The target is a DUF2283 domain-containing protein from Polycladomyces, or possibly one domain of it: MKAQVTYDDYAGMGYIYFTPPTPGCVVKTVELEVNSDLMLDFDRNGRLVGIELGGKTSDRLKEWAGRNHIFEKHFHHDKGYFFRFMMTDLPHTLQYAVVEHVVFHFKDDRYNDFIGIDLYDIDQYSESFLVGN

The starting binder is a 114-residue nanobody: QVQLVESGGGLVQAEGSLRLSCLVSGDLSAASSIGWYRQAPGKQREFVARIIFGDLPSYADSVRGRFTISKDNSKKTLYLQMGSLQPEDTAVYYCRLMFRSIYWGQGTQVTVSS

In silico complex, binder last:
Amino acid sequence: MKAQVTYDDYAGMGYIYFTPPTPGCVVKTVELEVNSDLMLDFDRNGRLVGIELGGKTSDRLKEWAGRNHIFEKHFHHDKGYFFRFMMTDLPHTLQYAVVEHVVFHFKDDRYNDFIGIDLYDIDQYSESFLVGN
Amino acid sequence: QVQLVESGGGLVQAEGSLRLSCLVSGDLSAASSIGWYRQAPGKQREFVARIIFGDLPSYADSVRGRFTISKDNSKKTLYLQMGSLQPEDTAVYYCRLMFRSIYWGQGTQVTVSS
């Protein structure tokens, strides 16, 4: 089974799976509008199943390669439960982008320094895959 | 650094076929992600087909069963075999490769007439 986070040092490309990989499950791929180095992979049901990080956007992901269960479960008083992955200890501070029920966090105001992701539609995801409980 | 040159586009009748090629100046076998995207006039660029980490290909639902992506590492060439072409397949087709950076080709025009 592939790790949840993969990174190819030679090619400089990383991938994060939000569901276990299933051959042929990706039917739609779009660029994130604010950062074209971040590609969003959707399945037939519209679920975000993974993201590809290229170029400098992938740099922080190098130290996470090979890891599983990288998410934590959190609660927001207005939005309910969500799964969060953050690569820095800092709270998201300056900028974020929202696609459907997913929030992408950036450290900089030009959306170049990707630092984490929130998945708010938690019923579409396996807590045991994301968190490991 | 890496250059991508698409070819094989042109005018074709509905239900016809075309084969697109993308010549890669670098090491195609080292690419982590390689694929085809297209952009019709007035629309956003959309995913067509992709191979990532040498996995089995993925296809947009609109082309699944009609298009086939493949590559030949010895010829440094990515292919898109397009069959059963329809007017809605009319677009500029772009090759995209991920190796240290994201590279795009210049695009090749495909026009499907009824």

The site spans target strands carrying M13, Y15, M39, D41 and E52, together with loop residues such as K2, Y10, A11 and P23. All three nanobody CDR loops and part of the framework meet it. Numbering is sequential along each chain, not by an antibody scheme. Every structure and binding verdict here comes from computation, not experiment. Each round mutates the parent, the best binder so far, and is compared with it.

## Round 1

What happens with F to L at position 53, in CDR2?

Prediction: The variant ranks worse. The parent's F53 rests against target M13 and Y15, whereas the leucine variant cannot be placed reliably. Leucine is also hydrophobic, but may lack the broad, flat face these neighbours suit.

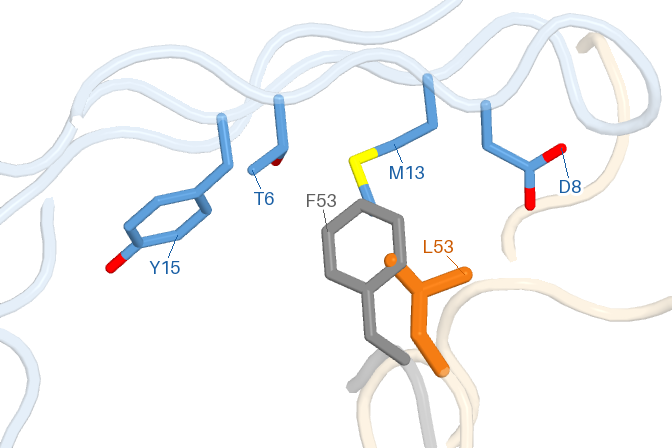
F to L at position 53 beside target T6, D8, M13 and Y15, with the old side chain gray, the new one orange and target residues blue. These views use one predicted model apiece and draw its polar contacts as dashes; a bond that most other predictions lack is treated as absent in the text.

## Round 2

How does R to Q at position 96, in CDR3, fare?

Prediction: It is very damaging. R96 lies along target M39 and forms a salt bridge with target E52. Glutamine is shorter and neutral, so losing that charge pair is a likely cause, though the variant's pose is uncertain.

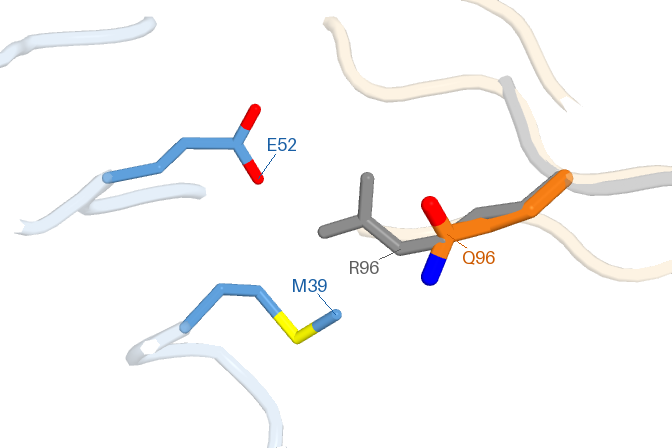
R to Q at position 96, laid onto the parent's pose, with target M39 and E52.

## Round 3

What follows from S to V at position 33, in CDR1?

Prediction: This ranks far worse. The S33 hydroxyl hydrogen-bonds to target E52. Valine cannot do so and would put a branched hydrocarbon beside the carboxylate, which may be why no dependable pose emerges.

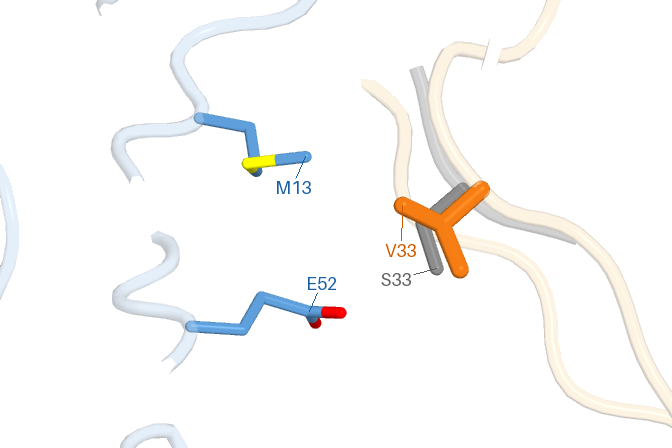
S to V at position 33, with target M13 and E52.

## Round 4

What does L to M at position 56, in CDR2, do?

Prediction: The mutation is advantageous, and M56 enters the parent. Both side chains lean on target P23, while binder R100 loses its packing against target A11. Flexible, unbranched methionine may fit the proline ring more comfortably, but the contacts show no clear reason for the gain.

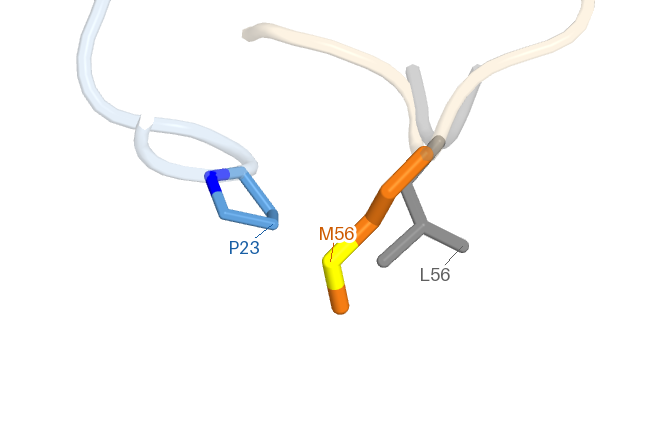
L to M at position 56, with target P23.

## Round 5

What comes of pairing D to S at position 55, in CDR2, with F to V at position 99, in CDR3?

Prediction: The pair ranks far worse, with no trustworthy pose. In the parent, D55 forms a salt bridge with target K2, and F99 covers target Y10 and A11. Serine drops the charge and valine the aromatic ring; either or both could be responsible.

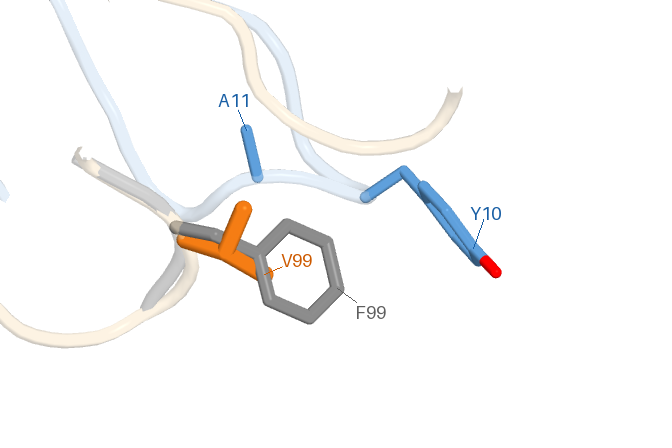
F to V at position 99, with target Y10 and A11.

## Round 6

How about S to F at position 32, in CDR1, with R to D at position 100, in CDR3?

Prediction: Together they are severely damaging and leave the pose unresolved. S32 hydrogen-bonds to target D8 and touches M13. R100 sits against target Y10 and hydrogen-bonds to the backbone of Y10 and A11. A bulky ring might crowd the first spot, and a short acid might not serve the second, but the effects cannot be separated.

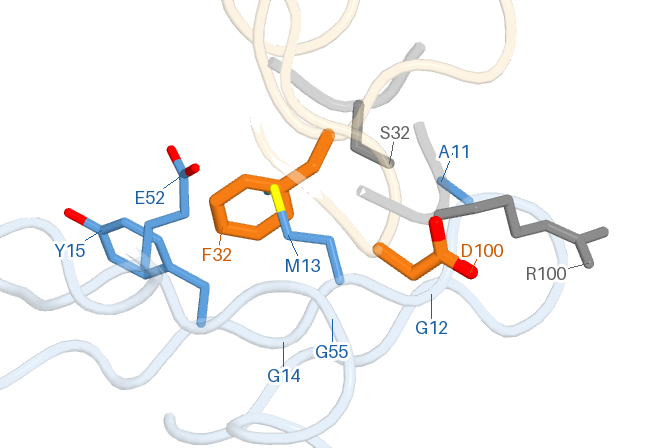
S to F at position 32 and R to D at position 100, laid onto the parent's pose, with target residues including A11, M13, Y15 and E52.

## Round 7

What if A to V at position 30, in CDR1, accompanies F to L at position 53?

Prediction: The combination ranks far worse, and its placement is unreliable. In this parent, A30 touches target Y10, and F53 spans target T6, M13 and Y15. Leucine already fared poorly in round 1, so the result says little about valine itself.

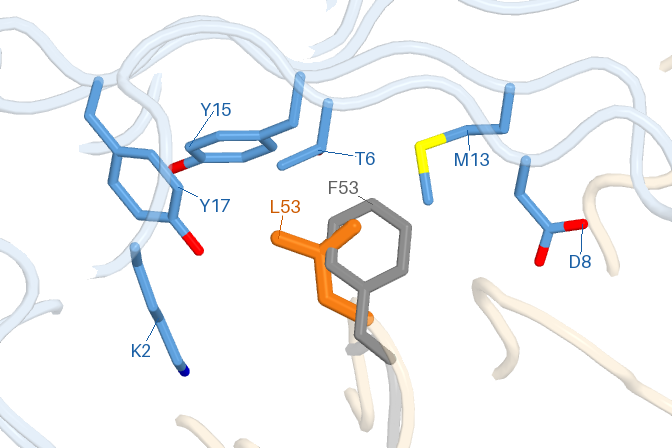
F to L at position 53, with target residues including T6, M13 and Y15.

## Round 8

How does F to L at position 53 fare alone, now that the parent carries M56?

Prediction: It is strongly damaging. L53 still meets target M13 and Y15 but no longer reaches T6. Binder I52 also loses target M13, and R100 its packing against target Y10. The larger ring thus appears to help seat its neighbours, and valine at position 30 is not needed for a large drop.

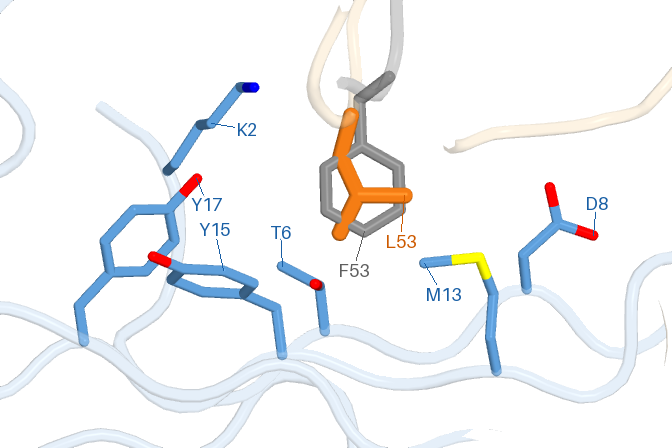
F to L at position 53, with target T6, M13 and Y15 among the residues drawn.

## Round 9

What is the effect of D to N at position 55?

Prediction: The variant ranks far worse. The salt bridge to target K2 disappears, and N55 makes no lasting contact. Binder S33 and I52 also slip away from target M13. Asparagine is nearly the same shape as aspartate, which points to the negative charge as the important feature.

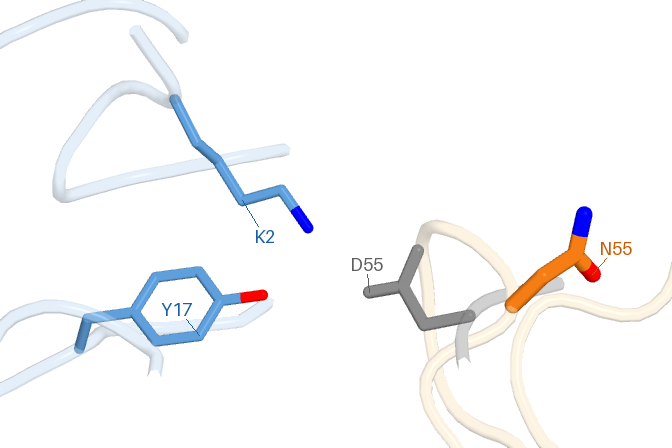
D to N at position 55, with target K2 and Y17.

## Round 10

Where does Y to F at position 59, in CDR2, leave the binder?

Prediction: It ranks worse. Either ring only grazes target V26 and V27, so the contacts do not explain the drop. The missing hydroxyl might matter within the nanobody itself.

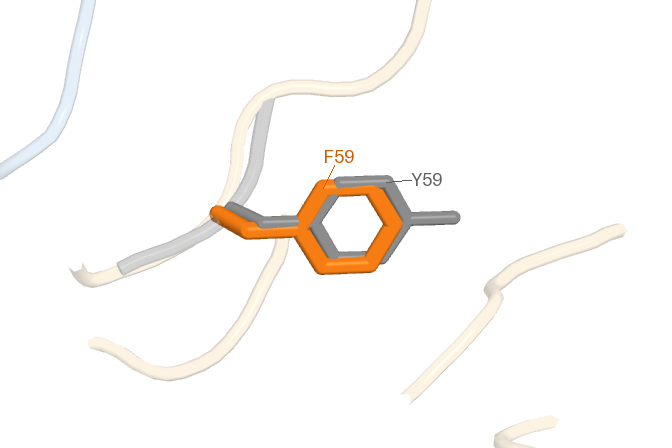
Y to F at position 59, with no target residue near enough to draw.

## Round 11

What results from M to H at position 98, in CDR3?

Prediction: This mutation is very damaging. H98 keeps methionine's contacts with target M13 and G54 and adds a hydrogen bond to target E52, but binder I52 loses target M13. The polar ring may disturb the packing around a carboxylate that already has partners. An extra hydrogen bond need not mean a better interface.

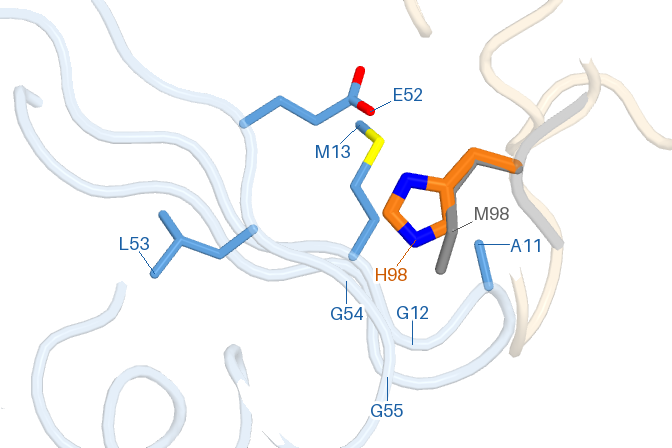
M to H at position 98, with target residues including M13, E52 and G54.

## Round 12

How does G to D at position 54 of the binder, in CDR2, compare?

Prediction: It ranks better, and D54 is carried forward. Neither residue holds a consistent contact with the target, so the contacts offer no explanation. Aspartate could influence the loop's shape or local charge.

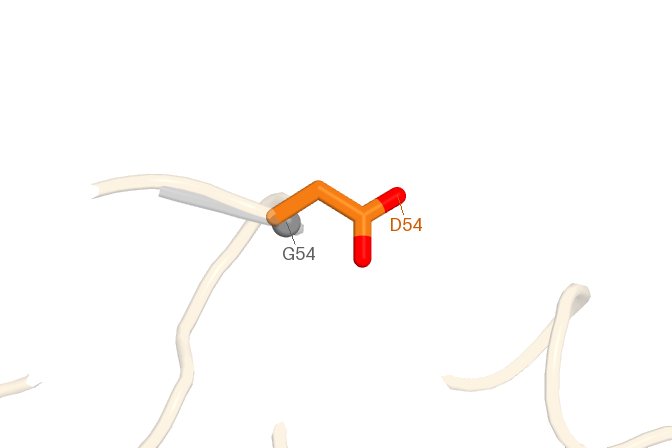
G to D at binder position 54, with no target residue within drawing range.

## Round 13

What happens with S to G at both positions 29 and 32, in CDR1?

Prediction: The pair is advantageous, and both glycines join the parent. Position 29 stays clear of the target. G32 gives up serine's hydrogen bond to target D8 and only brushes A11 and M13, while binder F53 gains target D8 and loses Y15. Extra room or flexibility may let the loops resettle, though neither glycine can be credited alone.

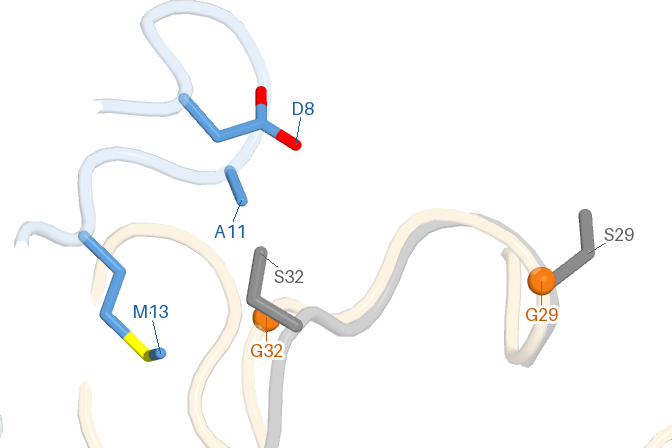
S to G at positions 29 and 32, with target D8, A11 and M13.

## Round 14

What about M to Y at position 98?

Prediction: Tyrosine is tolerated, ranking about level, and the parent keeps M98. Y98 retains target M13 and G54 and hydrogen-bonds to the backbone of target G12 and G55, while framework Y37 loses target M39. These changes may cancel out. Since a larger ring fits, bulk alone is unlikely to explain histidine's result.

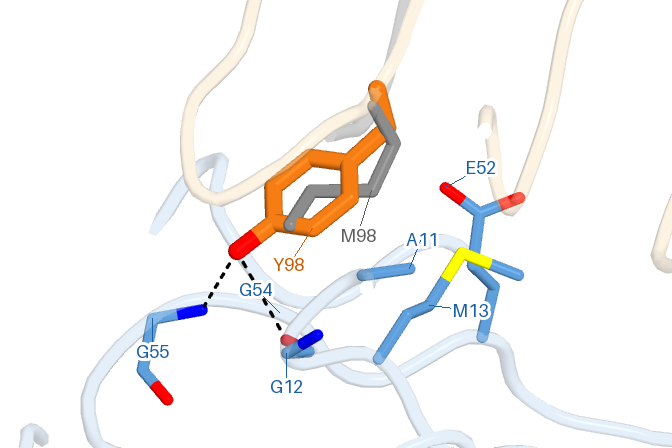
M to Y at position 98, with target residues including G12, M13, G54 and G55.

## Round 15

What does A to F at position 31, in CDR1, bring alongside D to G at position 55?

Prediction: The variant ranks far worse. A31 lightly touches target A11, but F31 finds no stable partner, and the salt bridge to target K2 is gone. Binder G29 gains a hydrogen bond to target Y10, and F53 gains target G14 and Y15. However, binder A30, Y37 and I52 lose target Y10, T29 and M13, respectively. The drop fits round 9's loss of charge, although F31 may contribute.

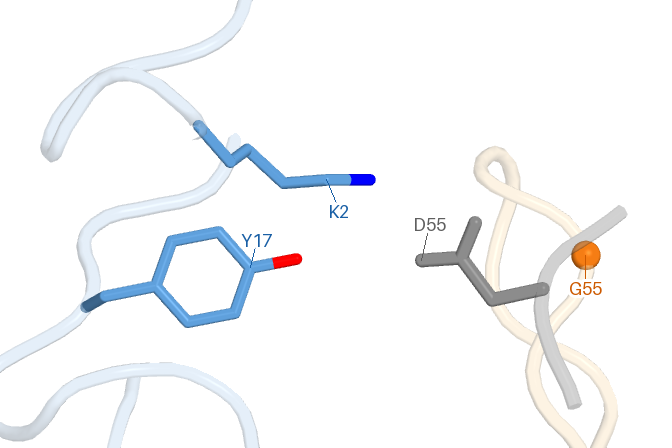
D to G at position 55, with target K2 and Y17.

## Round 16

How does I to L at position 52, in CDR2, turn out?

Prediction: It ranks worse. I52 nestles against target M13 and Y15, whereas L52 only skims them and E52. Binder F53 also loses target T6. The two side chains are isomers, so the position of the branch probably governs the fit.

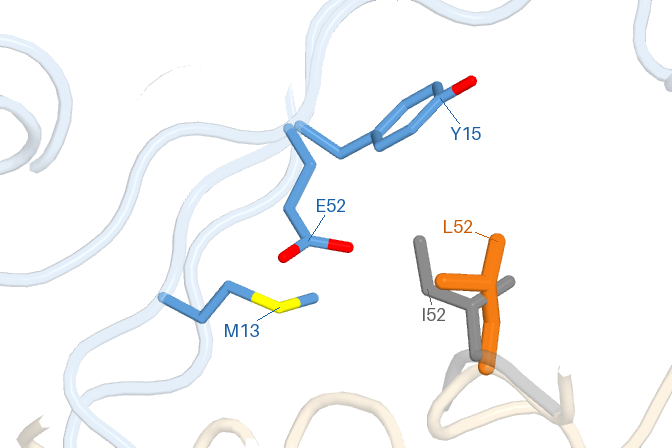
I to L at binder position 52, with target M13, Y15 and E52.

## The final design

The best design is the parent from round 13: QVQLVESGGGLVQAEGSLRLSCLVSGDLGAAGSIGWYRQAPGKQREFVARIIFDDMPSYADSVRGRFTISKDNSKKTLYLQMGSLQPEDTAVYYCRLMFRSIYWGQGTQVTVSS

It carries S to G at positions 29 and 32, G to D at position 54 and L to M at position 56. It ranks far better than the start in predicted binding, and its interface is modelled with confidence.

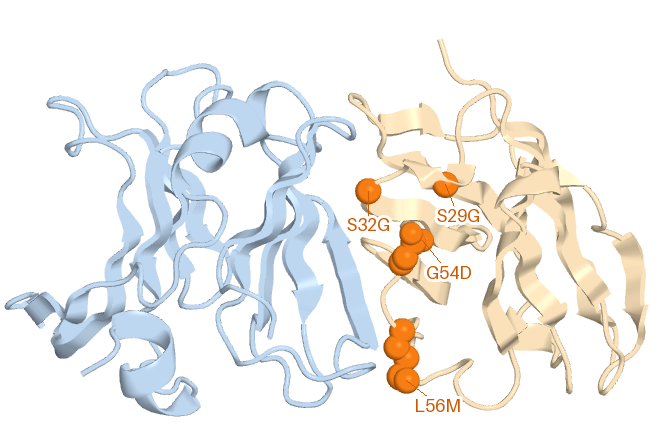
The whole final complex, with the target pale blue, the binder pale orange and side chains that differ from the start as orange spheres.

## What this target wants

The predictions favor close hydrophobic packing around target M13: isoleucine at binder position 52, phenylalanine at 53, and methionine or tyrosine at 98. They also favor polar partners matched to the target's charges, with a hydroxyl at 33 and arginine at 96 for target E52, and aspartate at 55 for target K2.

Binder F99 and R100 hold the target's Y10 and A11 loop, though both are mutated only in pairs. Framework Y37 and F47 add packing, and R50 and D61 add salt bridges, all untested by mutation. The predicted gains come from methionine at 56, aspartate at 54, and glycines at 29 and 32 together.

The predictions argue against removing the charge at 55 or 96, and against valine at 33, leucine at 52 or 53, phenylalanine at 59 and histidine at 98. Even substitutions that look conservative can cost predicted binding here, often alongside a loosening of the contacts around target M13.